# Substitutions in a nanobody against a Natronoarchaeum protein

The starting design was a 118-residue nanobody, modelled against a halobacterial output domain-containing protein from Natronoarchaeum.

Target sequence: MDGTHSSAARATSADESPSAGPRSYDVPDGESPSRTVVTAVADALDVDPLSLPPLYDAIDPDALDAFLDSIEGSDHRLTFSYAGVSVEFDGASRLWISRA

Starting nanobody: QVQLVQSGGGLVQAGGSLRLSCAASVRISSLYSIGWYRQAPGKQRELVADIILEKILLYADSGKGRFTISRDNAKNTVYLQMNRLKPEDTAVYYCHAAFNASGDDEAWGQGTQVTVSS

Modelled complex:
Amino acid sequence: MDGTHSSAARATSADESPSAGPRSYDVPDGESPSRTVVTAVADALDVDPLSLPPLYDAIDPDALDAFLDSIEGSDHRLTFSYAGVSVEFDGASRLWISRA
Amino acid sequence: QVQLVQSGGGLVQAGGSLRLSCAASVRISSLYSIGWYRQAPGKQRELVADIILEKILLYADSGKGRFTISRDNAKNTVYLQMNRLKPEDTAVYYCHAAFNASGDDEAWGQGTQVTVSS
Repeated sequence: MDGTHSSAARATSADESPSAGPRSYDVPDGESPSRTVVTAVADALDVDPLSLPPLYDAIDPDALDAFLDSIEGSDHRLTFSYAGVSVEFDGASRLWISRA
Repeated sequence: QVQLVQSGGGLVQAGGSLRLSCAASVRISSLYSIGWYRQAPGKQRELVADIILEKILLYADSGKGRFTISRDNAKNTVYLQMNRLKPEDTAVYYCHAAFNASGDDEAWGQGTQVTVSS
């Protein structure tokens, strides 16, 4: 029941499932995708974002943001592992989180 | 001079699987990226999958959920596992390596034909 949503990343209520399938999150306007990753993963795992390992242990946040910018408008998907979950970007404005 | 030697490929029925291999003459950990492109007759060469900076996996939508790129650093080899193949996957597949982000220092494998019959 403690599925607290962060202000920076928010699962849509129609897509939320407490125990099944990947969860989707939108990158808020004006926010970097790398910051959204941390808040989205914290929300998906129902933990405080400060309790997660630093994102840079999995991927350089600036490199992630630059790659997503460079593939903007393409039909490409980018994926990596962080904090025991799989993070997938389908474009730069939406991401999916699933257990690895 | 970097050489990329491909193996795998061939004719397979729709729904089948193939694994492509690409052995590099240098340590793949020293590359900016290594991955796979394909070119169907009359079409532009397009990305299939790429491993960037050893950690980032980039996939084209056309193979979503069906294609997996992986590597074995000990063998200096990158693989493309292709499952649930469709006739539209028919193409020549090329291994590609880049030494920098701009791609102006790069190498291509010889190409291997993949043909998926309906």

Numbering is sequential along each chain rather than by an antibody scheme. All structures and binding effects were computed, not measured.

The nanobody's CDR2 lay along a target strand, with Leu57 and Tyr59 forming backbone hydrogen bonds to the target's Thr79 and Arg77, respectively. Nanobody Ile56 packed against target Ile59, Phe67 and Leu78, and nanobody Leu58 against target Ile71, His76 and Leu78. The target's helical Phe67 also met the nanobody's Tyr32 and Ile52. From the framework, Leu47, Asp61 and Lys64 reached the target's Asp75–Arg77 stretch.

Each step modified the baseline, the best design up to that point.

## Tyrosine 59 to leucine

Changing tyrosine 59 to leucine lowered predicted affinity. The tyrosine had hydrogen-bonded to the target's Arg77 through its backbone, which leucine shares, yet the variant had no reliable pose. That contact alone did not explain the loss.

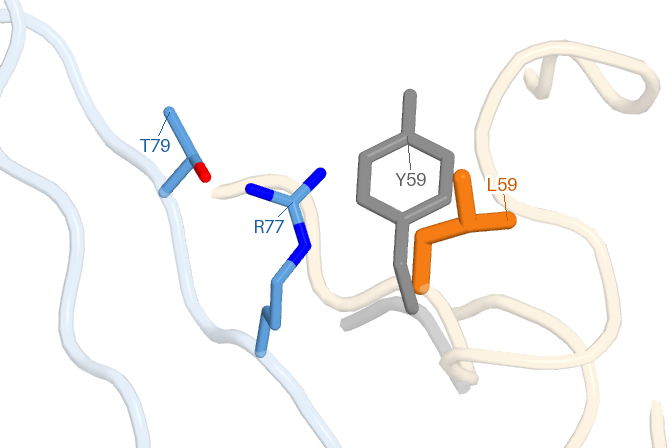
Tyrosine 59 to leucine near target Arg77 and Thr79, with the old side chain gray, the new one orange and the target blue. These views use one predicted model apiece and draw its polar contacts as dashes; the discussion ignores those that don't recur across predictions.

## Leucine 58 to tyrosine

With leucine 58 changed to tyrosine, the nanobody was predicted to bind worse. Leucine had nestled against the target's Ile71, His76 and Leu78, whereas the variant could not be placed confidently. The larger ring may have crowded this site.

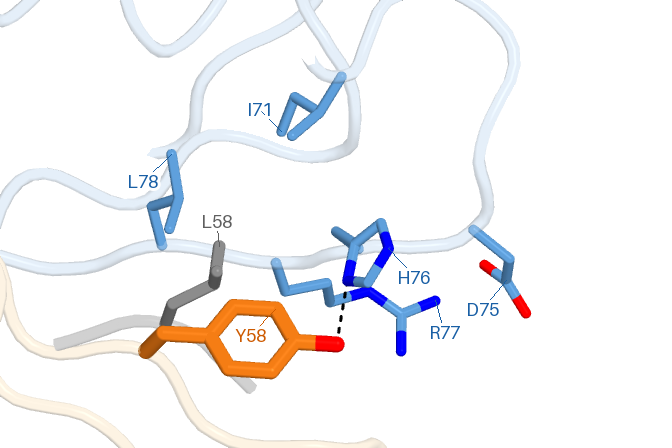
Leucine 58 to tyrosine, with target Ile71, His76 and Leu78.

## Isoleucine 56 to valine

Substituting isoleucine 56 to valine had a negative predicted effect. Isoleucine had reached the target's Ile59, Phe67 and Leu78. Valine, a carbon shorter, gave no dependable pose and perhaps left this hydrophobic patch underfilled.

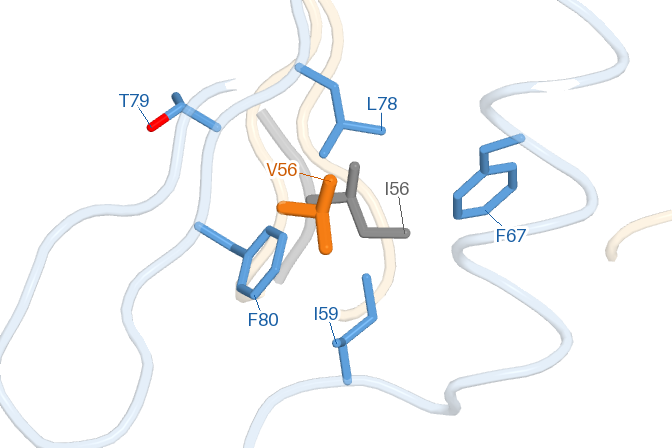
Isoleucine 56 to valine, with target Ile59, Phe67 and Leu78.

## Isoleucine 56 to phenylalanine and leucine 58 to tyrosine

Pairing isoleucine 56 to phenylalanine with leucine 58 to tyrosine gave weaker predicted binding. Rings replaced both aliphatic side chains on the target's Leu78, and the pose became uncertain. Since Tyr58 had been unfavorable alone, Phe56 could not be judged separately.

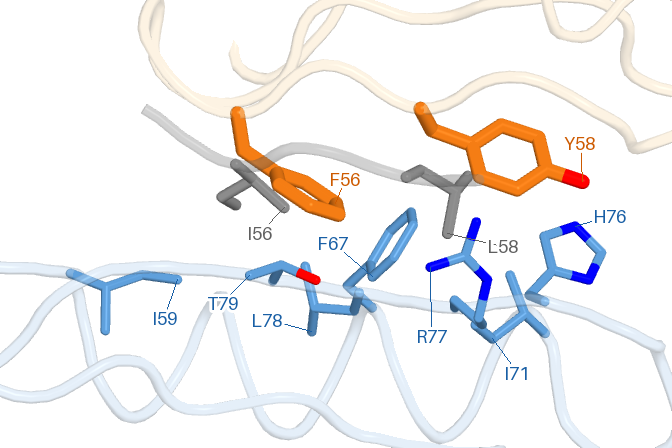
Isoleucine 56 to phenylalanine and leucine 58 to tyrosine, with target Ile59, Phe67, Ile71 and Leu78.

## Tyrosine 59 to aspartate

Predicted affinity fell on changing tyrosine 59 to aspartate. Although this position bonded to the backbone of the target's positively charged Arg77, an acidic side chain produced no convincing complex. Opposite charges on neighboring residues do not guarantee a salt bridge.

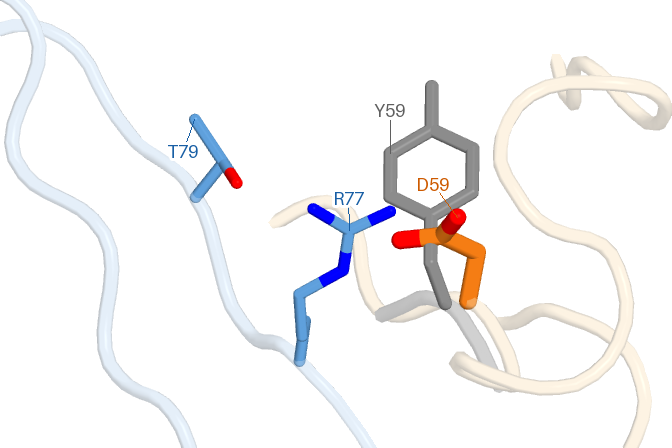
Tyrosine 59 to aspartate, with target Arg77 and Thr79.

## Lysine 55 to leucine

The lysine 55 to leucine variant was predicted to bind more weakly. This CDR2 lysine had only grazed the target's Asp57, Ala58, Thr79 and Phe80, but without it the pose was unresolved. Its positive charge may have complemented the acidic surface around target Asp57.

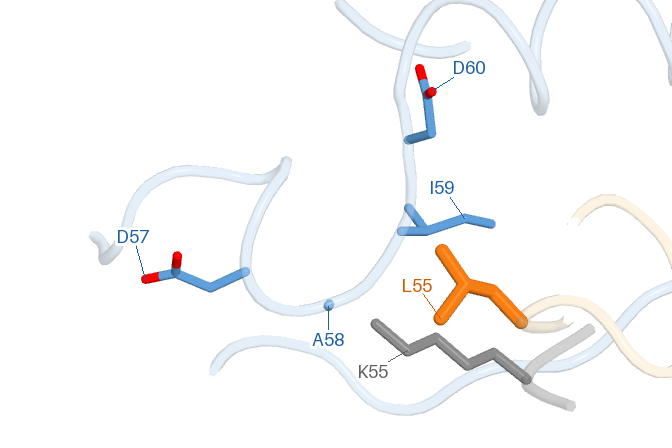
Lysine 55 to leucine, with target Asp57, Ala58, Ile59 and Asp60.

## Leucine 53 to isoleucine

Changing leucine 53 to isoleucine left predicted affinity about the same. Neither isomer made lasting contact with the target from this CDR2 position, and leucine was retained.

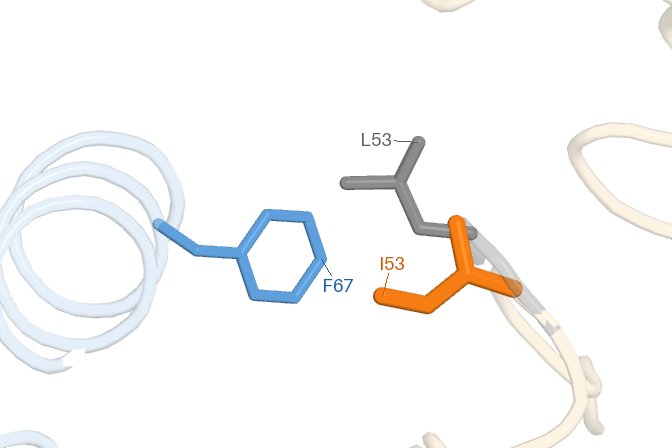
Leucine 53 to isoleucine, with target Phe67.

## Tyrosine 32 to tryptophan

For tyrosine 32 to tryptophan, the predicted effect was negative. The CDR1 tyrosine had rested on the target's Phe67, while tryptophan yielded no trustworthy pose. The bulkier indole possibly fitted poorly against the helix.

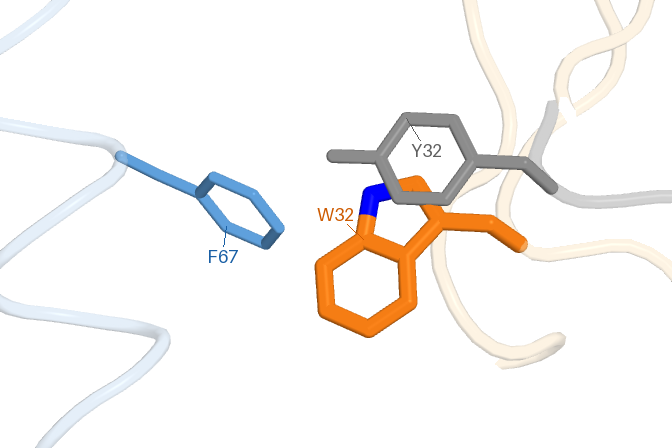
Tyrosine 32 to tryptophan, with target Phe67.

## Leucine 58 to isoleucine

Substituting leucine 58 to isoleucine made little difference to predicted binding. Isoleucine kept the packing on the target's His76 and Leu78 but not on Ile71, suggesting that a similarly sized aliphatic group sufficed. The baseline kept leucine.

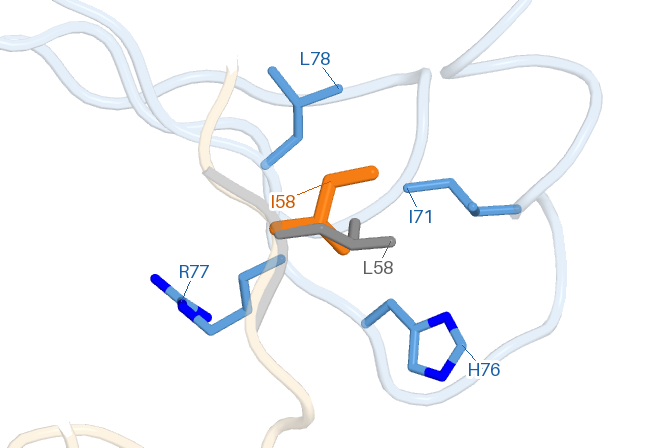
Leucine 58 to isoleucine, with target Ile71, His76 and Leu78.

## Tyrosine 59 to glutamine

Changing tyrosine 59 to glutamine raised predicted affinity, and the variant became the baseline. The backbone hydrogen bond to the target's Arg77 persisted with no new contact, leaving the gain unexplained. An aromatic ring was evidently not required here.

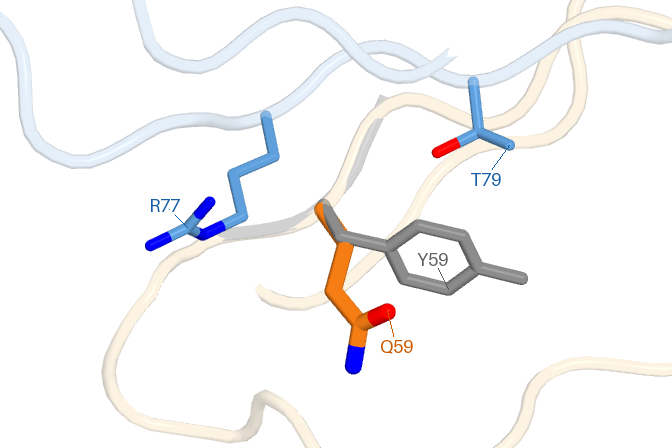
Tyrosine 59 to glutamine, with target Arg77 and Thr79.

## Tyrosine 32 to leucine and glutamine 59 to tyrosine

Combining tyrosine 32 to leucine with glutamine 59 to tyrosine made predicted binding far worse. In the baseline, Tyr32 had brushed the target's Phe67 and Gln59 had bonded to its Arg77; the variant lacked a credible pose. Restoring Tyr59 undid the previous gain, and losing the ring at 32 may have compounded the cost.

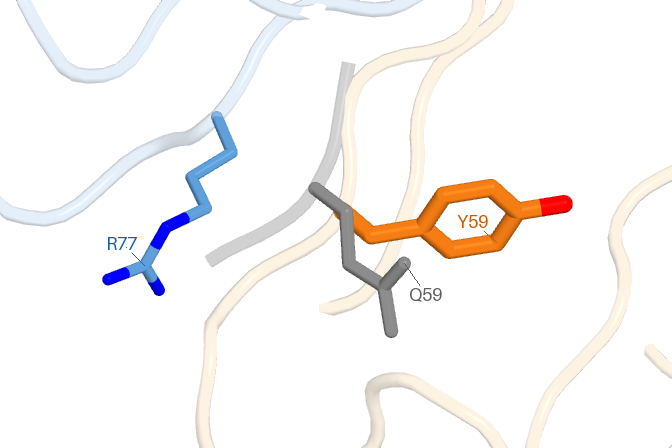
Glutamine 59 to tyrosine, with target Arg77.

## Isoleucine 56 to methionine

With isoleucine 56 changed to methionine, the nanobody was predicted to bind more tightly, and the substitution was carried forward. Methionine preserved the packing on the target's Ile59 and Leu78. Nanobody Lys55 now also packed against target Ala58, and nanobody Leu58 against target Phe67. The longer, flexible side chain may have let the loop settle more closely.

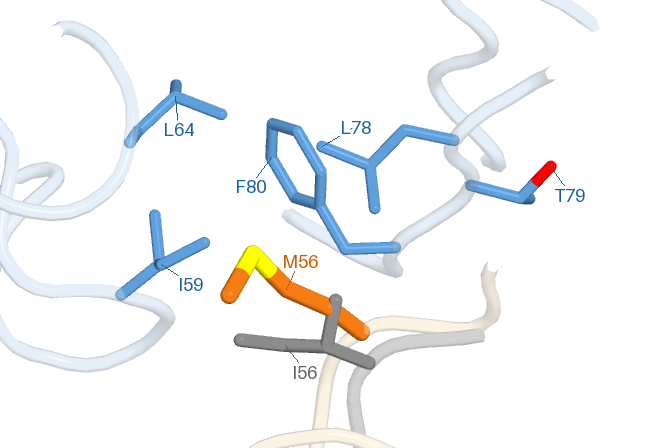
Isoleucine 56 to methionine, with target Ile59, Leu64, Leu78 and Phe80.

## Leucine 57 to tryptophan

Predicted affinity was lower after changing leucine 57 to tryptophan. The backbone bond to the target's Thr79 survived, but nanobody Lys55 lost a hydrogen bond to the backbone of target Ala58. The large ring may have shifted the loop.

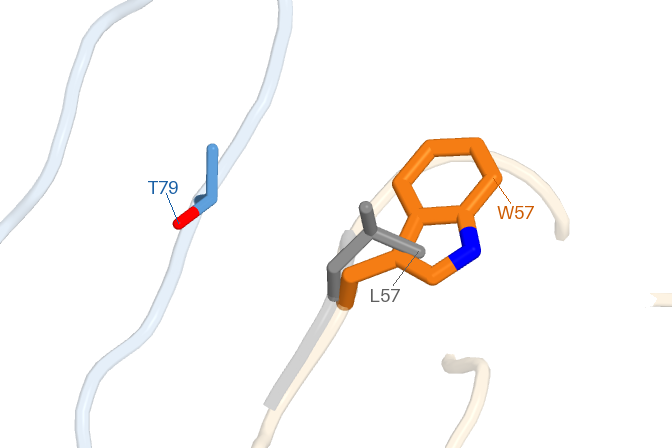
Leucine 57 to tryptophan, with target Thr79.

## Leucine 57 to glutamate and glutamine 59 to tryptophan

Together, leucine 57 to glutamate and glutamine 59 to tryptophan had a positive predicted effect, and both entered the baseline. The backbone bonds to the target's Thr79 and Arg77 held, and nanobody Met56 gained packing on target Leu64. Nanobody Lys55 lost its hydrogen bonds to target Asp57 and Ala58 and its packing on Ala58, so those contacts appeared dispensable here. Neither substitution was tested alone, so neither could take the credit.

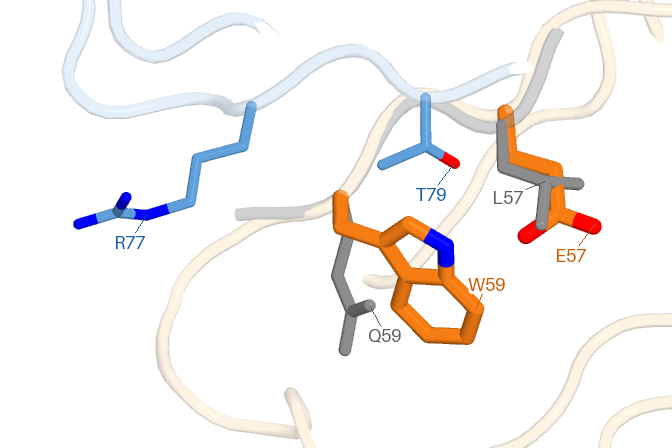
Leucine 57 to glutamate and glutamine 59 to tryptophan, with target Arg77 and Thr79.

## Tryptophan 59 to aspartate

The tryptophan 59 to aspartate variant was predicted to bind far more weakly. Tryptophan had maintained the backbone pairing with the target's Arg77, whereas aspartate again left the pose undetermined. Its low propensity for strands, or repulsion from the nanobody's Glu57 and Asp61, may have contributed.

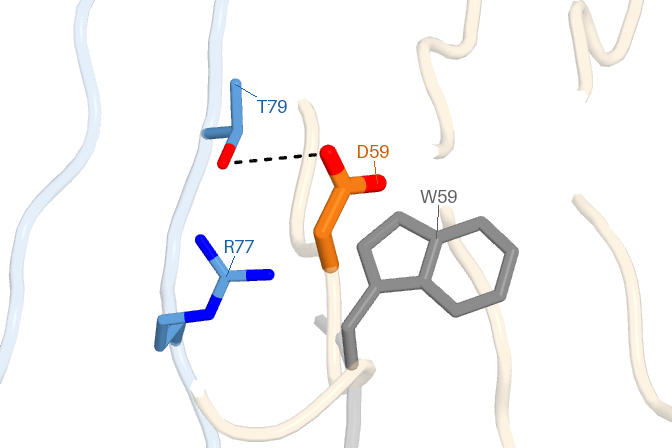
Tryptophan 59 to aspartate, with target Arg77 and Thr79.

## Leucine 31 to phenylalanine

Predicted binding was essentially unchanged by leucine 31 to phenylalanine. Neither side chain at this CDR1 position engaged the target consistently, and leucine stayed.

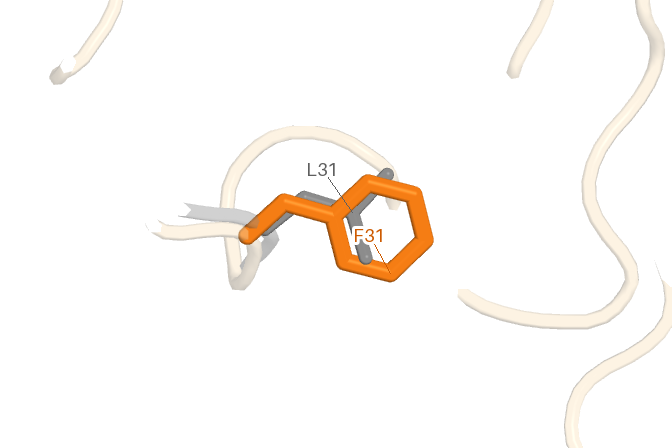
Leucine 31 to phenylalanine, with no target residue close enough to draw.

## Methionine 56 to glutamate and leucine 58 to isoleucine

Changing methionine 56 to glutamate and leucine 58 to isoleucine gave far lower predicted affinity. Methionine had contacted the target's Ile59, Leu64, Leu78 and Phe80, and leucine its Phe67, His76 and Leu78; the variant could not be positioned reliably. Ile58 had been tolerated on an earlier baseline, so the likelier cause was a charge at 56 among hydrophobic residues.

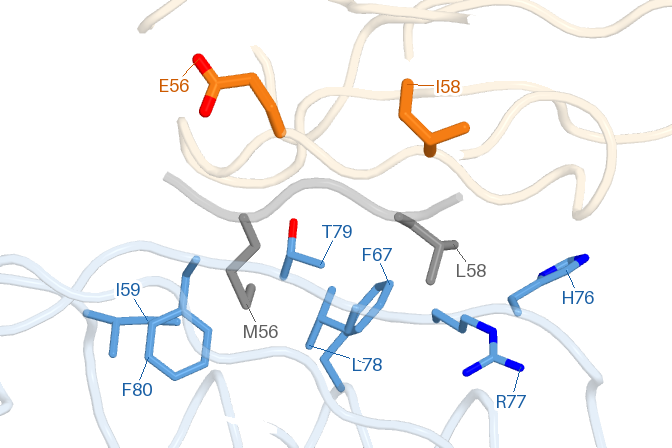
Methionine 56 to glutamate and leucine 58 to isoleucine, laid onto the baseline pose, with target Ile59, Phe67, His76, Leu78 and Phe80.

## The final design and what the target favored

The best design carried Met56, Glu57 and Trp59. It had a confidently modelled interface and was predicted to bind far better than the starting nanobody.

Final nanobody: QVQLVQSGGGLVQAGGSLRLSCAASVRISSLYSIGWYRQAPGKQRELVADIILEKMELWADSGKGRFTISRDNAKNTVYLQMNRLKPEDTAVYYCHAAFNASGDDEAWGQGTQVTVSS

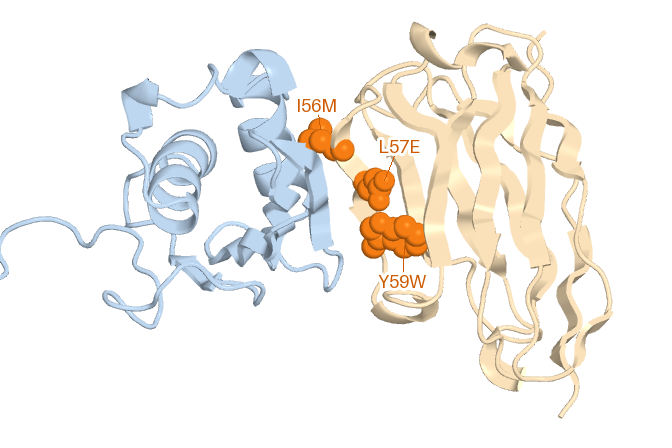
The final complex, with the target pale blue, the nanobody pale orange and the side chains that differ from the start as orange spheres.

The predictions favored a CDR2 that paired its backbone with the target's Arg77 and Thr79, through positions 59 and 57, and set hydrophobic side chains against the adjoining patch. Position 56 did best with flexible methionine, which reached target Ile59, Leu64, Leu78 and Phe80. Position 58 suited leucine or isoleucine against target His76 and Leu78. Position 59 favored glutamine over tyrosine, and did better still as tryptophan alongside Glu57. Around this core, nanobody Ile52 and Leu47 packed on target Phe67 and His76, while nanobody Asp61 and Lys64 formed salt bridges to target Arg77 and Glu88, respectively; these positions were not varied.

The predictions argued for keeping the nanobody's Tyr32 and Lys55, and for avoiding valine and probably glutamate at 56, tryptophan at 57, tyrosine at 58, and leucine or aspartate at 59.